Student: The target is the transcriptional regulator BlaI from Actinomycetes, or possibly one domain of it, and the binder is a 92-residue minibinder.

Target: MGPTPMNANPIPGLGSLESEVMSALWRSREPLSVREVIESLSGRDPAYTTISTVLENLRRKGWVERERVGRLWFYRPMRDRNSLAADRMRGALDDSGDAREALLLFVDRMDPNDLDVLRELLADVPRDEDT

Starting binder: SSEEEFSEEDKEDLQNGLSAFEEYLKEQKARGVDVTEAEKAVQEIKQYIEEGDYEEAIHRLAEAAGKYMSEDEIRYLFFNPGLSFLERRRNQ

The two are predicted to dock like this:
């Protein structure tokens, strides 16, 4: 029943431009050059030096890696977006006082379509001890 | 060879970015921050520019700026070249 999520929510630990650059890298299947990152930030036209500096800052923070191909640098995420999201969900459960209760409340608050998807996923996933 | 990635606008942005970074370092030095490593990087960047190696110059500027500046500082300083760091922050 909470409010609709807004696009103004930055990735925790990153500033707003850093978050936009990470989103651009996650949308791509391939590493991106600085120019390609700029092009993916439609509606903005930041300077080349600005995006180069942001990408290097992200690299120092461990969010991206870089590779030199010829004379150009290409950047890719260190972690895929869904893997990061899954790790954060795990962390929230670990930080709860009672993971079972937290899960019950999470499930209780799911809309029915999402709950049906969850039921289907769980039916297809074997337990480690069962294999 | 690298001219496909660097327009004349990109070269102007590099010069403005370097000047802005030098101004930032002057302010940090006045506050007592040790900027010796960054000043050496500025000298190297200028040499790459003189040699026409703009790709390496920009990369080195990005590396040096990333060590001293937050994402907000980078956005304010480099997005609006020609203004001082403090003037750019007031315009955001």
């Amino acid at each position: 029943m909470g409010p609709t999520p807004m696009n103004a929510n930055p990735i925790p630990g990153l500033g707003s431009l850093e978050s936009e650059v990470m989103s651009a890298l996650w949308r791509s299947r391939e590493p991106l050059s600085v120019r390609e990152v700029i092009e993916s930030l439609s509606g903005r036209d930041p300077a080349y030096t600005t995006i180069s500096t942001v990408l290097e800052n992200l690299r120092r923070k461990g969010w991206v890696e870089r590779e030199r191909v010829g004379r150009l640098w290409f950047y890719r995420p260190m972690r895929d977006r869904n893997s990061l999201a899954a790790d954060r969900m795990r962390g929230a459960l670990d930080d709860s006082g009672d993971a079972r209760e937290a899960l019950l409340l999470f499930v209780d608050r799911m809309d029915p379509n999402d709950l049906d998807v969850l039921r289907e996923l769980l039916a297809d996933v074997p337990r480690d001890e069962d294999t | 060879s690298s001219e496909e990635e660097f327009s004349e606008e990109d070269k102007e942005d590099l010069q403005n970015g370097l000047s802005a970074f030098e101004e930032y370092l002057k302010e940090q030095k006045a506050r007592g921050v040790d900027v010796t490593e960054a000043e050496k990087a500025v000298q190297e960047i200028k040499q790459y520019i003189e040699e026409g190696d703009y790709e390496e110059a920009i990369h080195r500027l990005a590396e040096a700026a990333g060590k001293y500046m937050s994402e907000d500082e980078i956005r304010y300083l480099f997005f609006n070249p020609g203004l001082s760091f403090l003037e750019r922050r007031r315009n955001q």

What is the site like?

Tutor: It spans helices, strands and loops, with threonines such as T49 and T53, aromatics such as Y48 and W73, and many charged residues. All structures and binding outcomes here are computed predictions, not measurements. The starting binder has no reliably placed pose.

Student: Is the E55Y, F79L variant predicted to be the better binder?

Tutor: Yes, predicted better, and it becomes the current lead. A pose emerges, with Y55 in the binder's third helix lying against target R71 and L72, while L79 only grazes target T50. The ring may supply useful packing, but the mutations share the credit.

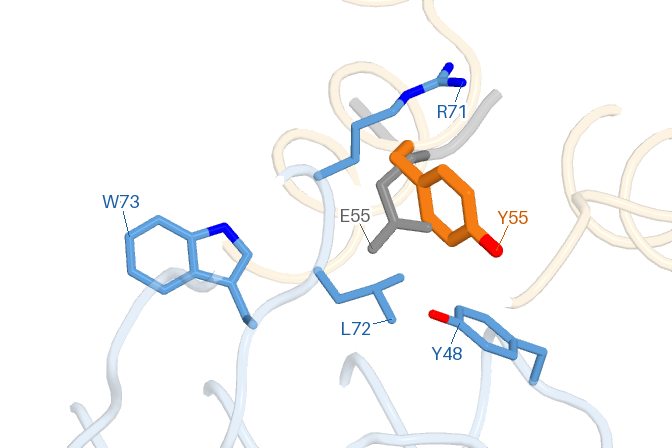
E55Y beside target Y48, R71, L72 and W73, with the old side chain gray, the new one orange and target residues blue. Each close-up shows one of several predicted models, with close polar atoms joined by dashes; some don't hold up in repeat predictions, and the text doesn't count them.

Student: Do E4L, A62R and G66K together improve binding?

Tutor: No, a large predicted regression, with no dependable pose. In the current lead, binder E4 hydrogen-bonds to target S33, A62 fits against target S52, T53 and E56, and the G66 backbone bonds to target R60. Long, positive side chains may crowd that helical face.

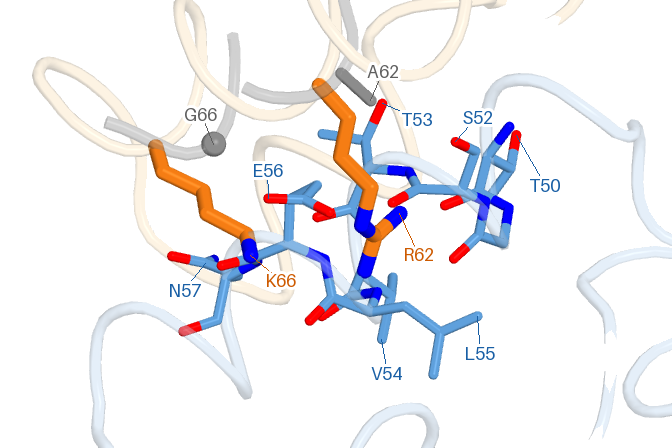
A62R and G66K overlaid on the earlier pose, near target S52, T53, E56 and N57.

Student: Tell me if E56Q with A62V compromises binding.

Tutor: Yes, predicted binding is severely compromised, and the pose becomes uncertain. Glutamine cannot keep binder E56's salt bridge to target R68, and valine adds bulk where alanine sits close against the target. Either could be responsible.

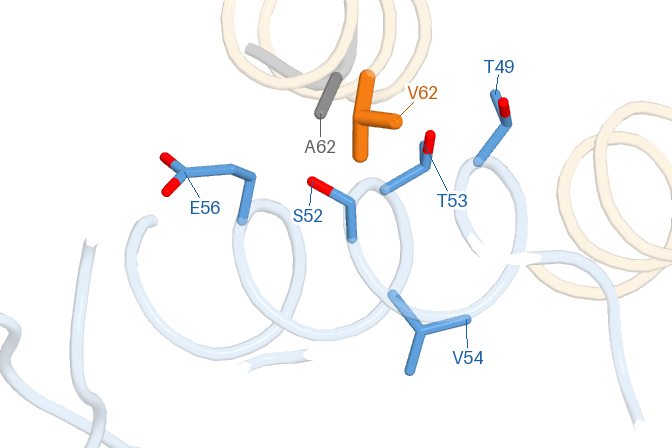
A62V overlaid on the earlier pose, near target S52, T53 and E56.

Student: What is the expected binding outcome of G66V?

Tutor: Probably improved binding, so this is now the current lead. Valine keeps the backbone hydrogen bond to target R60 and adds packing against target E56, N57 and R60. It seems to fill space that glycine leaves empty, outweighing a few contacts lost elsewhere.

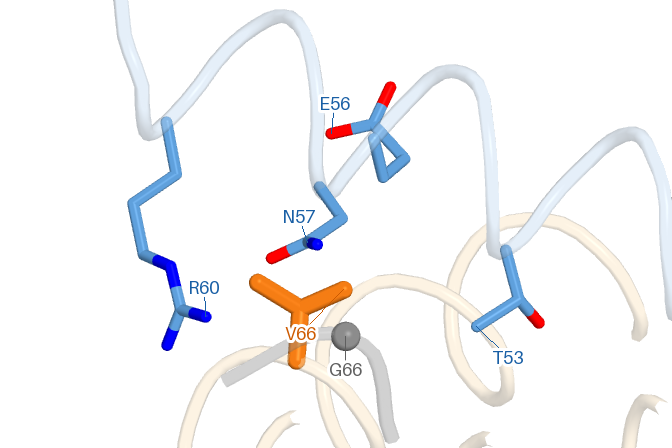
G66V among target T53, E56, N57 and R60.

Student: After D53L and E71N, does the binder bind more or less avidly?

Tutor: Less avidly, the prediction suggests. Binder loop position 53 only brushes target R71 either way. In the fourth helix, N71 hydrogen-bonds to target N57 and R60 but gives up the salt bridge to target K61. That loss may matter more than escaping the like charge of target E18.

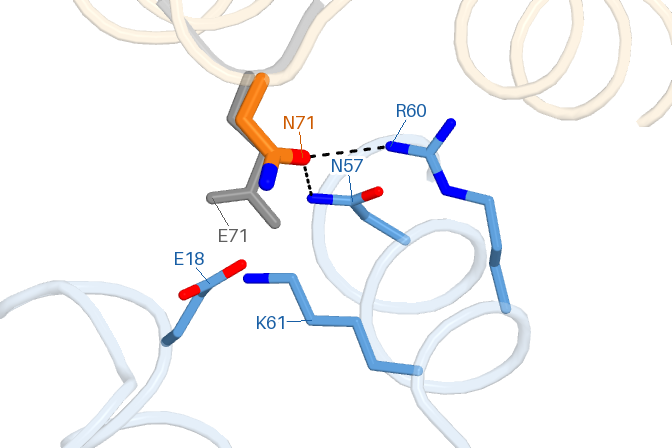
E71N with target E18, N57, R60 and K61.

Student: Is D13E with D53W an upgrade?

Tutor: No, a predicted downgrade. In the binder's first helix, E13 rests on target A47 as aspartate does, and W53 adds packing on target R71. However, binder H59, A62 and E63 lose contacts with target T53 or E56, which may offset the gains.

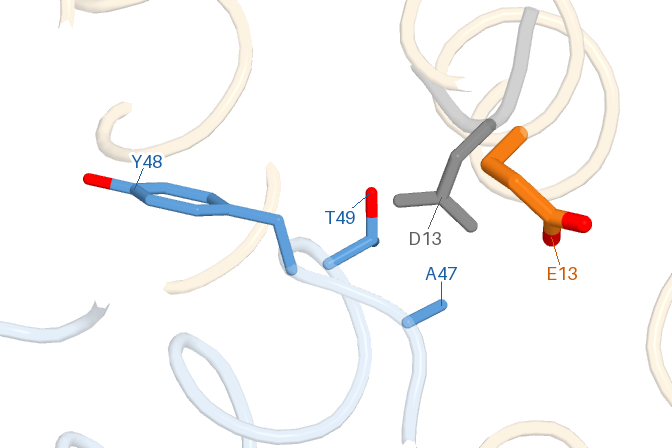
D13E near target A47, Y48 and T49.

Student: Is the E4D variant predicted to be the better binder?

Tutor: No, predicted comparable, and the current lead stays. The shorter aspartate loses glutamate's salt bridge to target R35 and its packing on R35 and L72. These contacts from the binder's N-terminal loop appear dispensable.

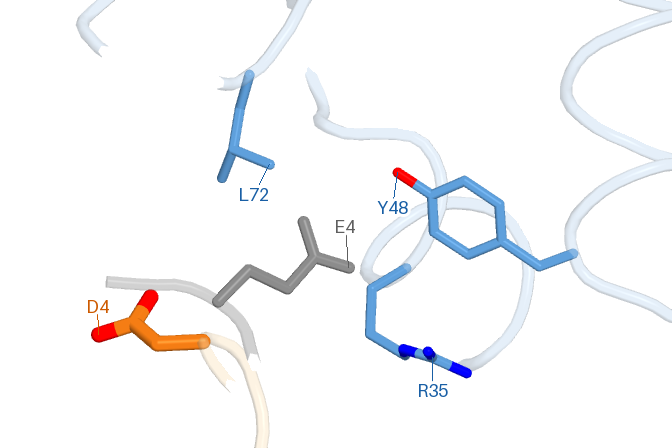
E4D near target R35, Y48 and L72.

Student: Does Y55E with V66R represent an improvement?

Tutor: No, a predicted regression, and the pose shifts. Binder E55 trades the ring's packing for hydrogen bonds to target Y48, Y75 and the W73 backbone. Binder R66 bonds to target N57 but brings a positive charge close to target R60, a plausible penalty.

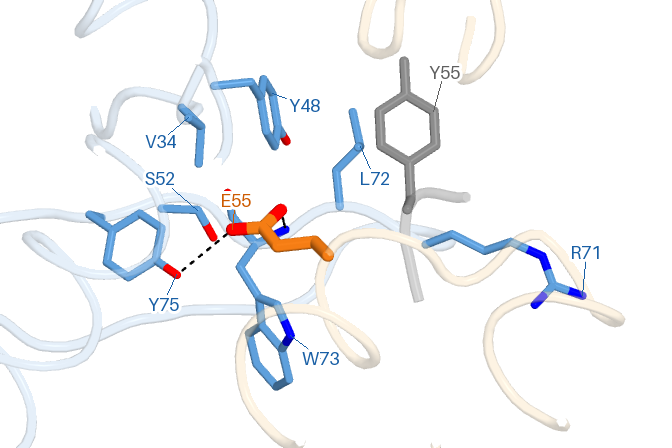
Y55E with target Y48, R71, L72, W73 and Y75.

Student: Tell me if E63R compromises binding.

Tutor: Yes, predicted binding suffers heavily, and no trustworthy pose remains. Binder E63 forms a salt bridge with target R66, despite lying near the acidic target E56. Reversing the charge probably turns that attraction into repulsion.

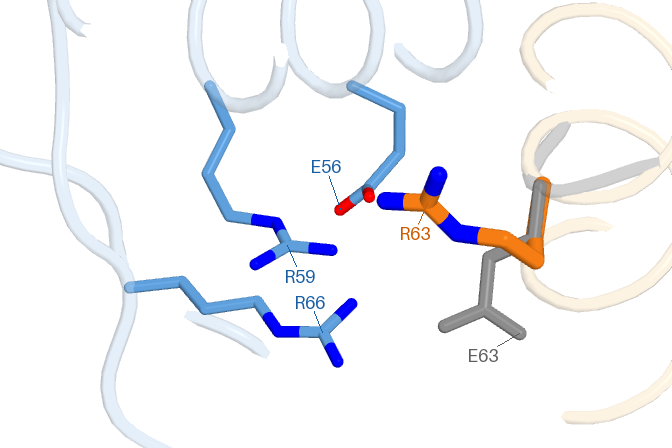
E63R overlaid on the earlier pose, near target E56, R59 and R66.

Student: What is the expected outcome of H59R with V66K?

Tutor: Probably greatly diminished binding, without a settled pose. In the current lead, binder H59 packs against and hydrogen-bonds to target R66 and W73. Both mutations put positive charges near target arginines, though their effects cannot be separated.

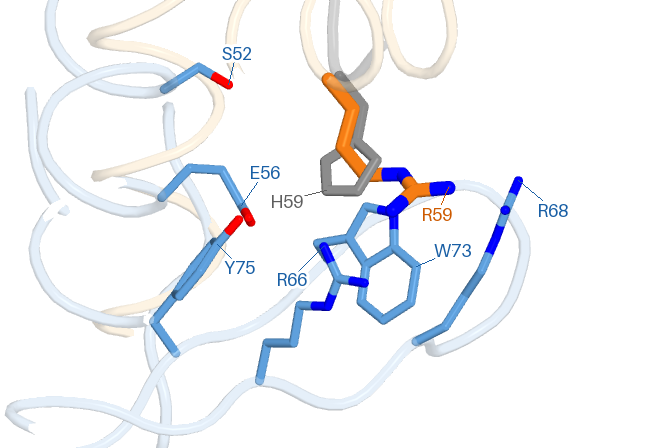
H59R overlaid on the earlier pose, near target E56, R66, R68 and W73.

Student: After V66R alone, is binding more or less avid?

Tutor: Far less avid in the prediction, and the pose is unreliable. This isolates binder position 66, where arginine is probably too long and too positive beside target R60. The milder loss when paired with Y55E may reflect that design's shifted pose.

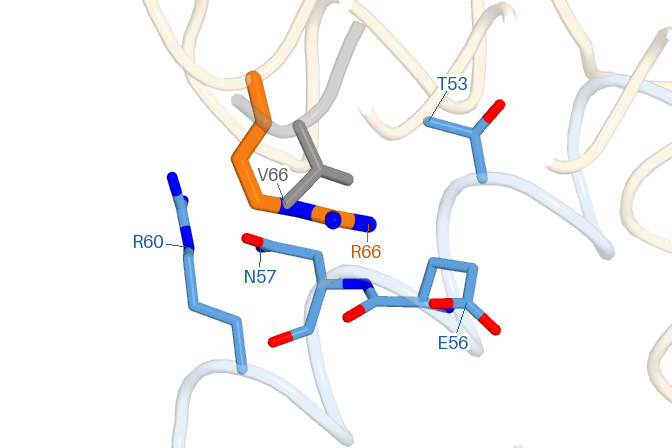
V66R overlaid on the earlier pose, near target T53, E56, N57 and R60.

Student: Is the combination G17L, Y24F and F78L an upgrade?

Tutor: Yes, a predicted upgrade, and it becomes the current lead. Binder position 78 exchanges a backbone hydrogen bond to target T50 for leucine packing on T50 and T53. Binder L17 now brushes target T49 and T53, while position 24 still makes no lasting contact. Leucines may suit the threonines' methyl groups, but no single mutation can claim the gain.

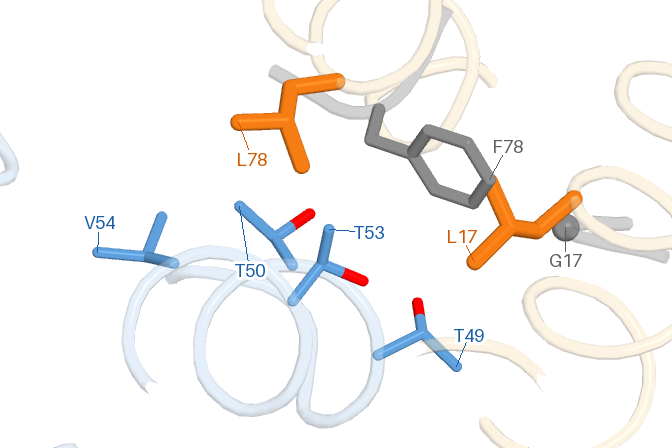
F78L and G17L with target T49, T50, T53 and V54.

Student: Is the Y55E, I74V variant predicted to be the better binder?

Tutor: No, predicted comparable, so neither is kept. Binder E55 still touches target L72 but loses Y48, and V74 only skims target T53 and N57, where isoleucine packs. The tyrosine therefore seems not to be essential in this design.

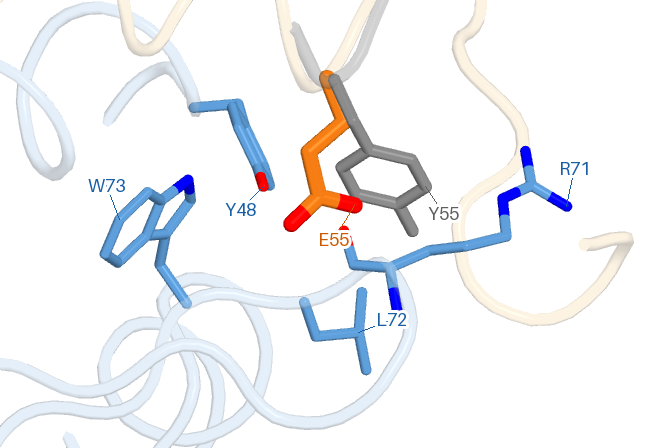
Y55E near target Y48, R71, L72 and W73.

Student: Does E4I with S19T represent an improvement?

Tutor: No; predicted binding is neither better nor worse. Binder E4 has no persistent contact in the current lead, and isoleucine gains one with target L72, to no evident benefit. Binder position 19 engages the target with neither side chain.

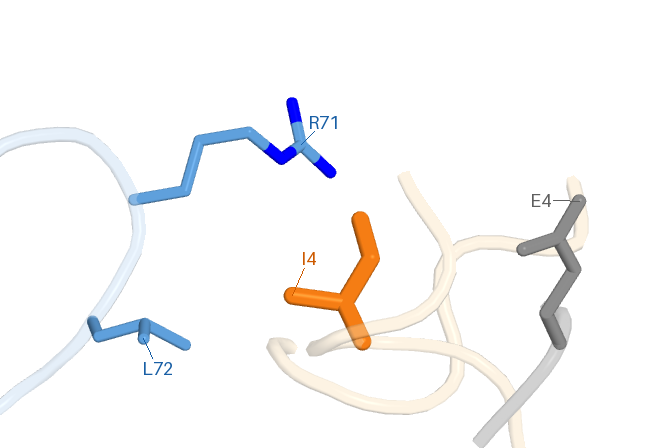
E4I near target R71 and L72, with the old binder overlaid on the new pose.

Student: Tell me if V66W compromises binding.

Tutor: Yes, predicted binding is badly compromised. Tryptophan keeps valine's packing partners and adds target T53, even hydrogen-bonding to its backbone. But binder A62 loses target S52, and binder M69 loses its backbone bond to target R60. The large ring probably pushes its neighbours out of place.

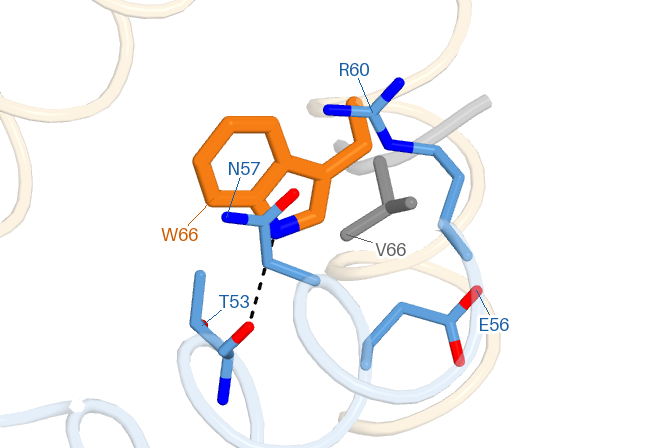
V66W among target T53, E56, N57 and R60.

Student: What is the expected outcome of E56Y with H59E?

Tutor: Probably diminished binding. Binder Y56 leans on target R71 instead of forming a salt bridge with R68. Binder E59 still touches target W73 but loses histidine's hydrogen bonds to target R66 and W73. Those missing polar links are a likely cause.

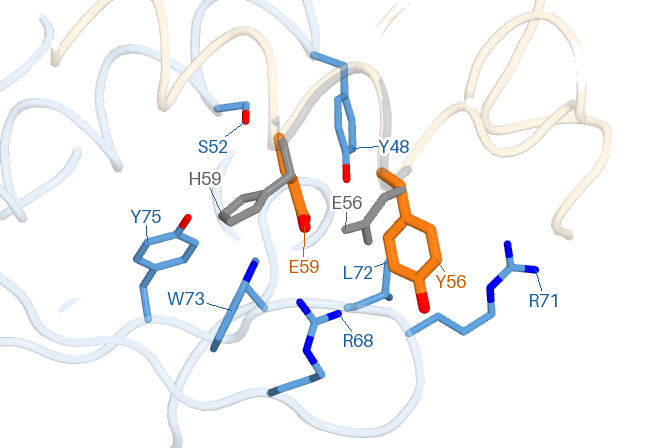
H59E and E56Y with target Y48, R68, R71 and W73.

Student: After I74Y, does the binder bind more or less avidly?

Tutor: Less avidly, by prediction. Tyrosine packs on target T53 and N57 as isoleucine does, and adds a hydrogen bond to N57. The contacts don't explain the decline; the ring may simply fit less well.

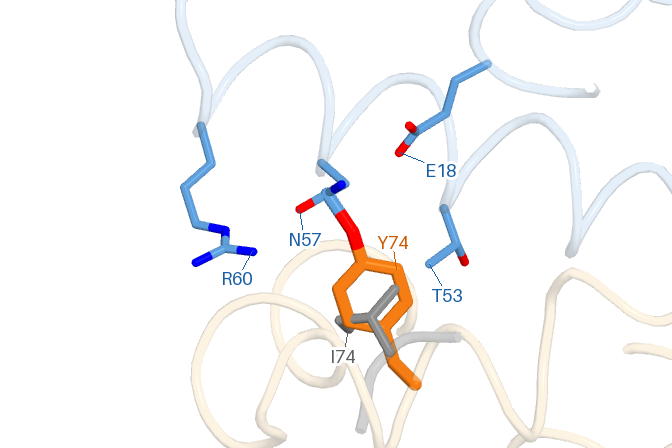
I74Y with target E18, T53, N57 and R60.

Student: Is D10E with R88Y an upgrade?

Tutor: Yes, a predicted upgrade, making it the current lead. Binder E10 keeps aspartate's salt bridge to target R35, and position 88 has no stable contact before or after. Binder S2 and E3 gain hydrogen bonds to target R35 and S33, respectively. The longer acid may help that loop settle, though neither mutation is isolated.

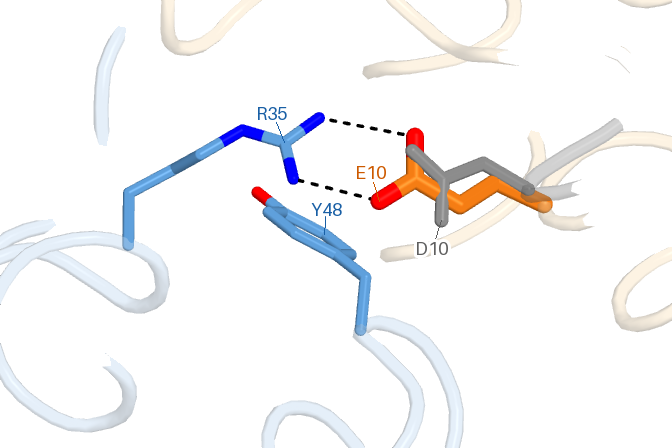
D10E with target R35 and Y48.

Student: Is the D13L variant predicted to be the better binder?

Tutor: No, predicted far worse, with no credible pose. Binder D13 only lightly touches target A47 and T49, so its contacts leave a loss this large unexplained.

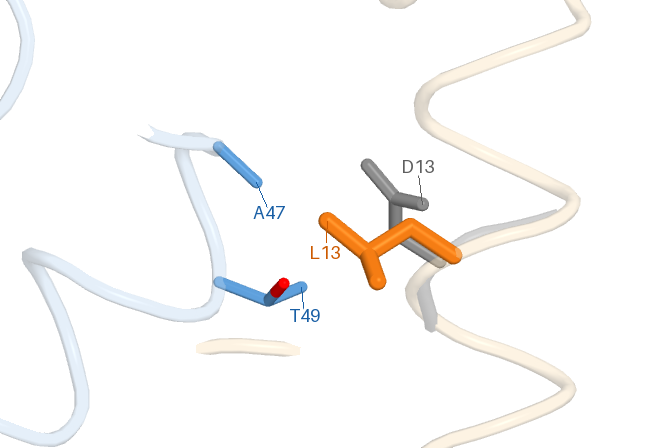
D13L overlaid on the earlier pose, near target A47 and T49.

Student: Which design is best overall?

Tutor: The one carrying E55Y, F79L, G66V, G17L, Y24F, F78L, D10E and R88Y. It is predicted to bind far better than the start, with a confidently modelled interface.

Its sequence is: SSEEEFSEEEKEDLQNLLSAFEEFLKEQKARGVDVTEAEKAVQEIKQYIEEGDYYEAIHRLAEAAVKYMSEDEIRYLLLNPGLSFLEYRRNQ

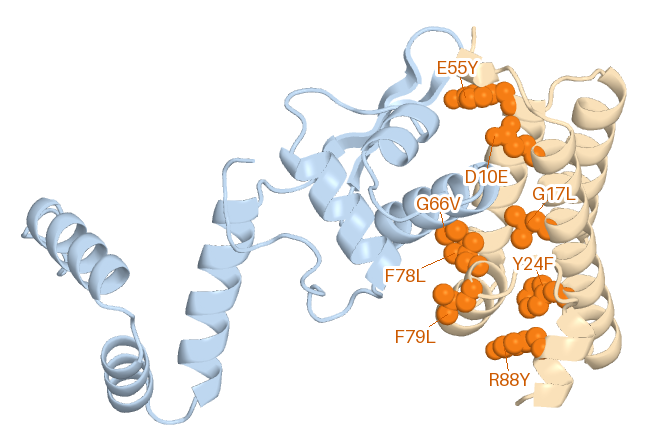
The whole final complex, with the target pale blue, the binder pale orange and side chains that differ from the start as orange spheres.

Student: What does this target want from a binder?

Tutor: The predictions favor compact side chains against the target helix running from T49 to R60. Binder V66 has the clearest support, outperforming glycine, arginine and tryptophan. Binder A62, I58 and L78 extend that packing, and isoleucine is preferred to tyrosine at 74. Near target L72 and W73, the best design uses Y55 and H59, although the tyrosine looks replaceable.

They also favor acids facing the target's positive residues: binder E63 with target R66, binder E56 with target R68, binder E10 with target R35, and binder E71 with target K61. Only E63 is supported by a mutation that removes the acid on its own. Binder position 4 is tolerant, whereas D13 is best retained.

The predictions disfavor positive charge at binder 63 and 66, and possibly at 59 and 62. They also disfavor large rings at 66 and 74, where extra contacts come with weaker predicted binding.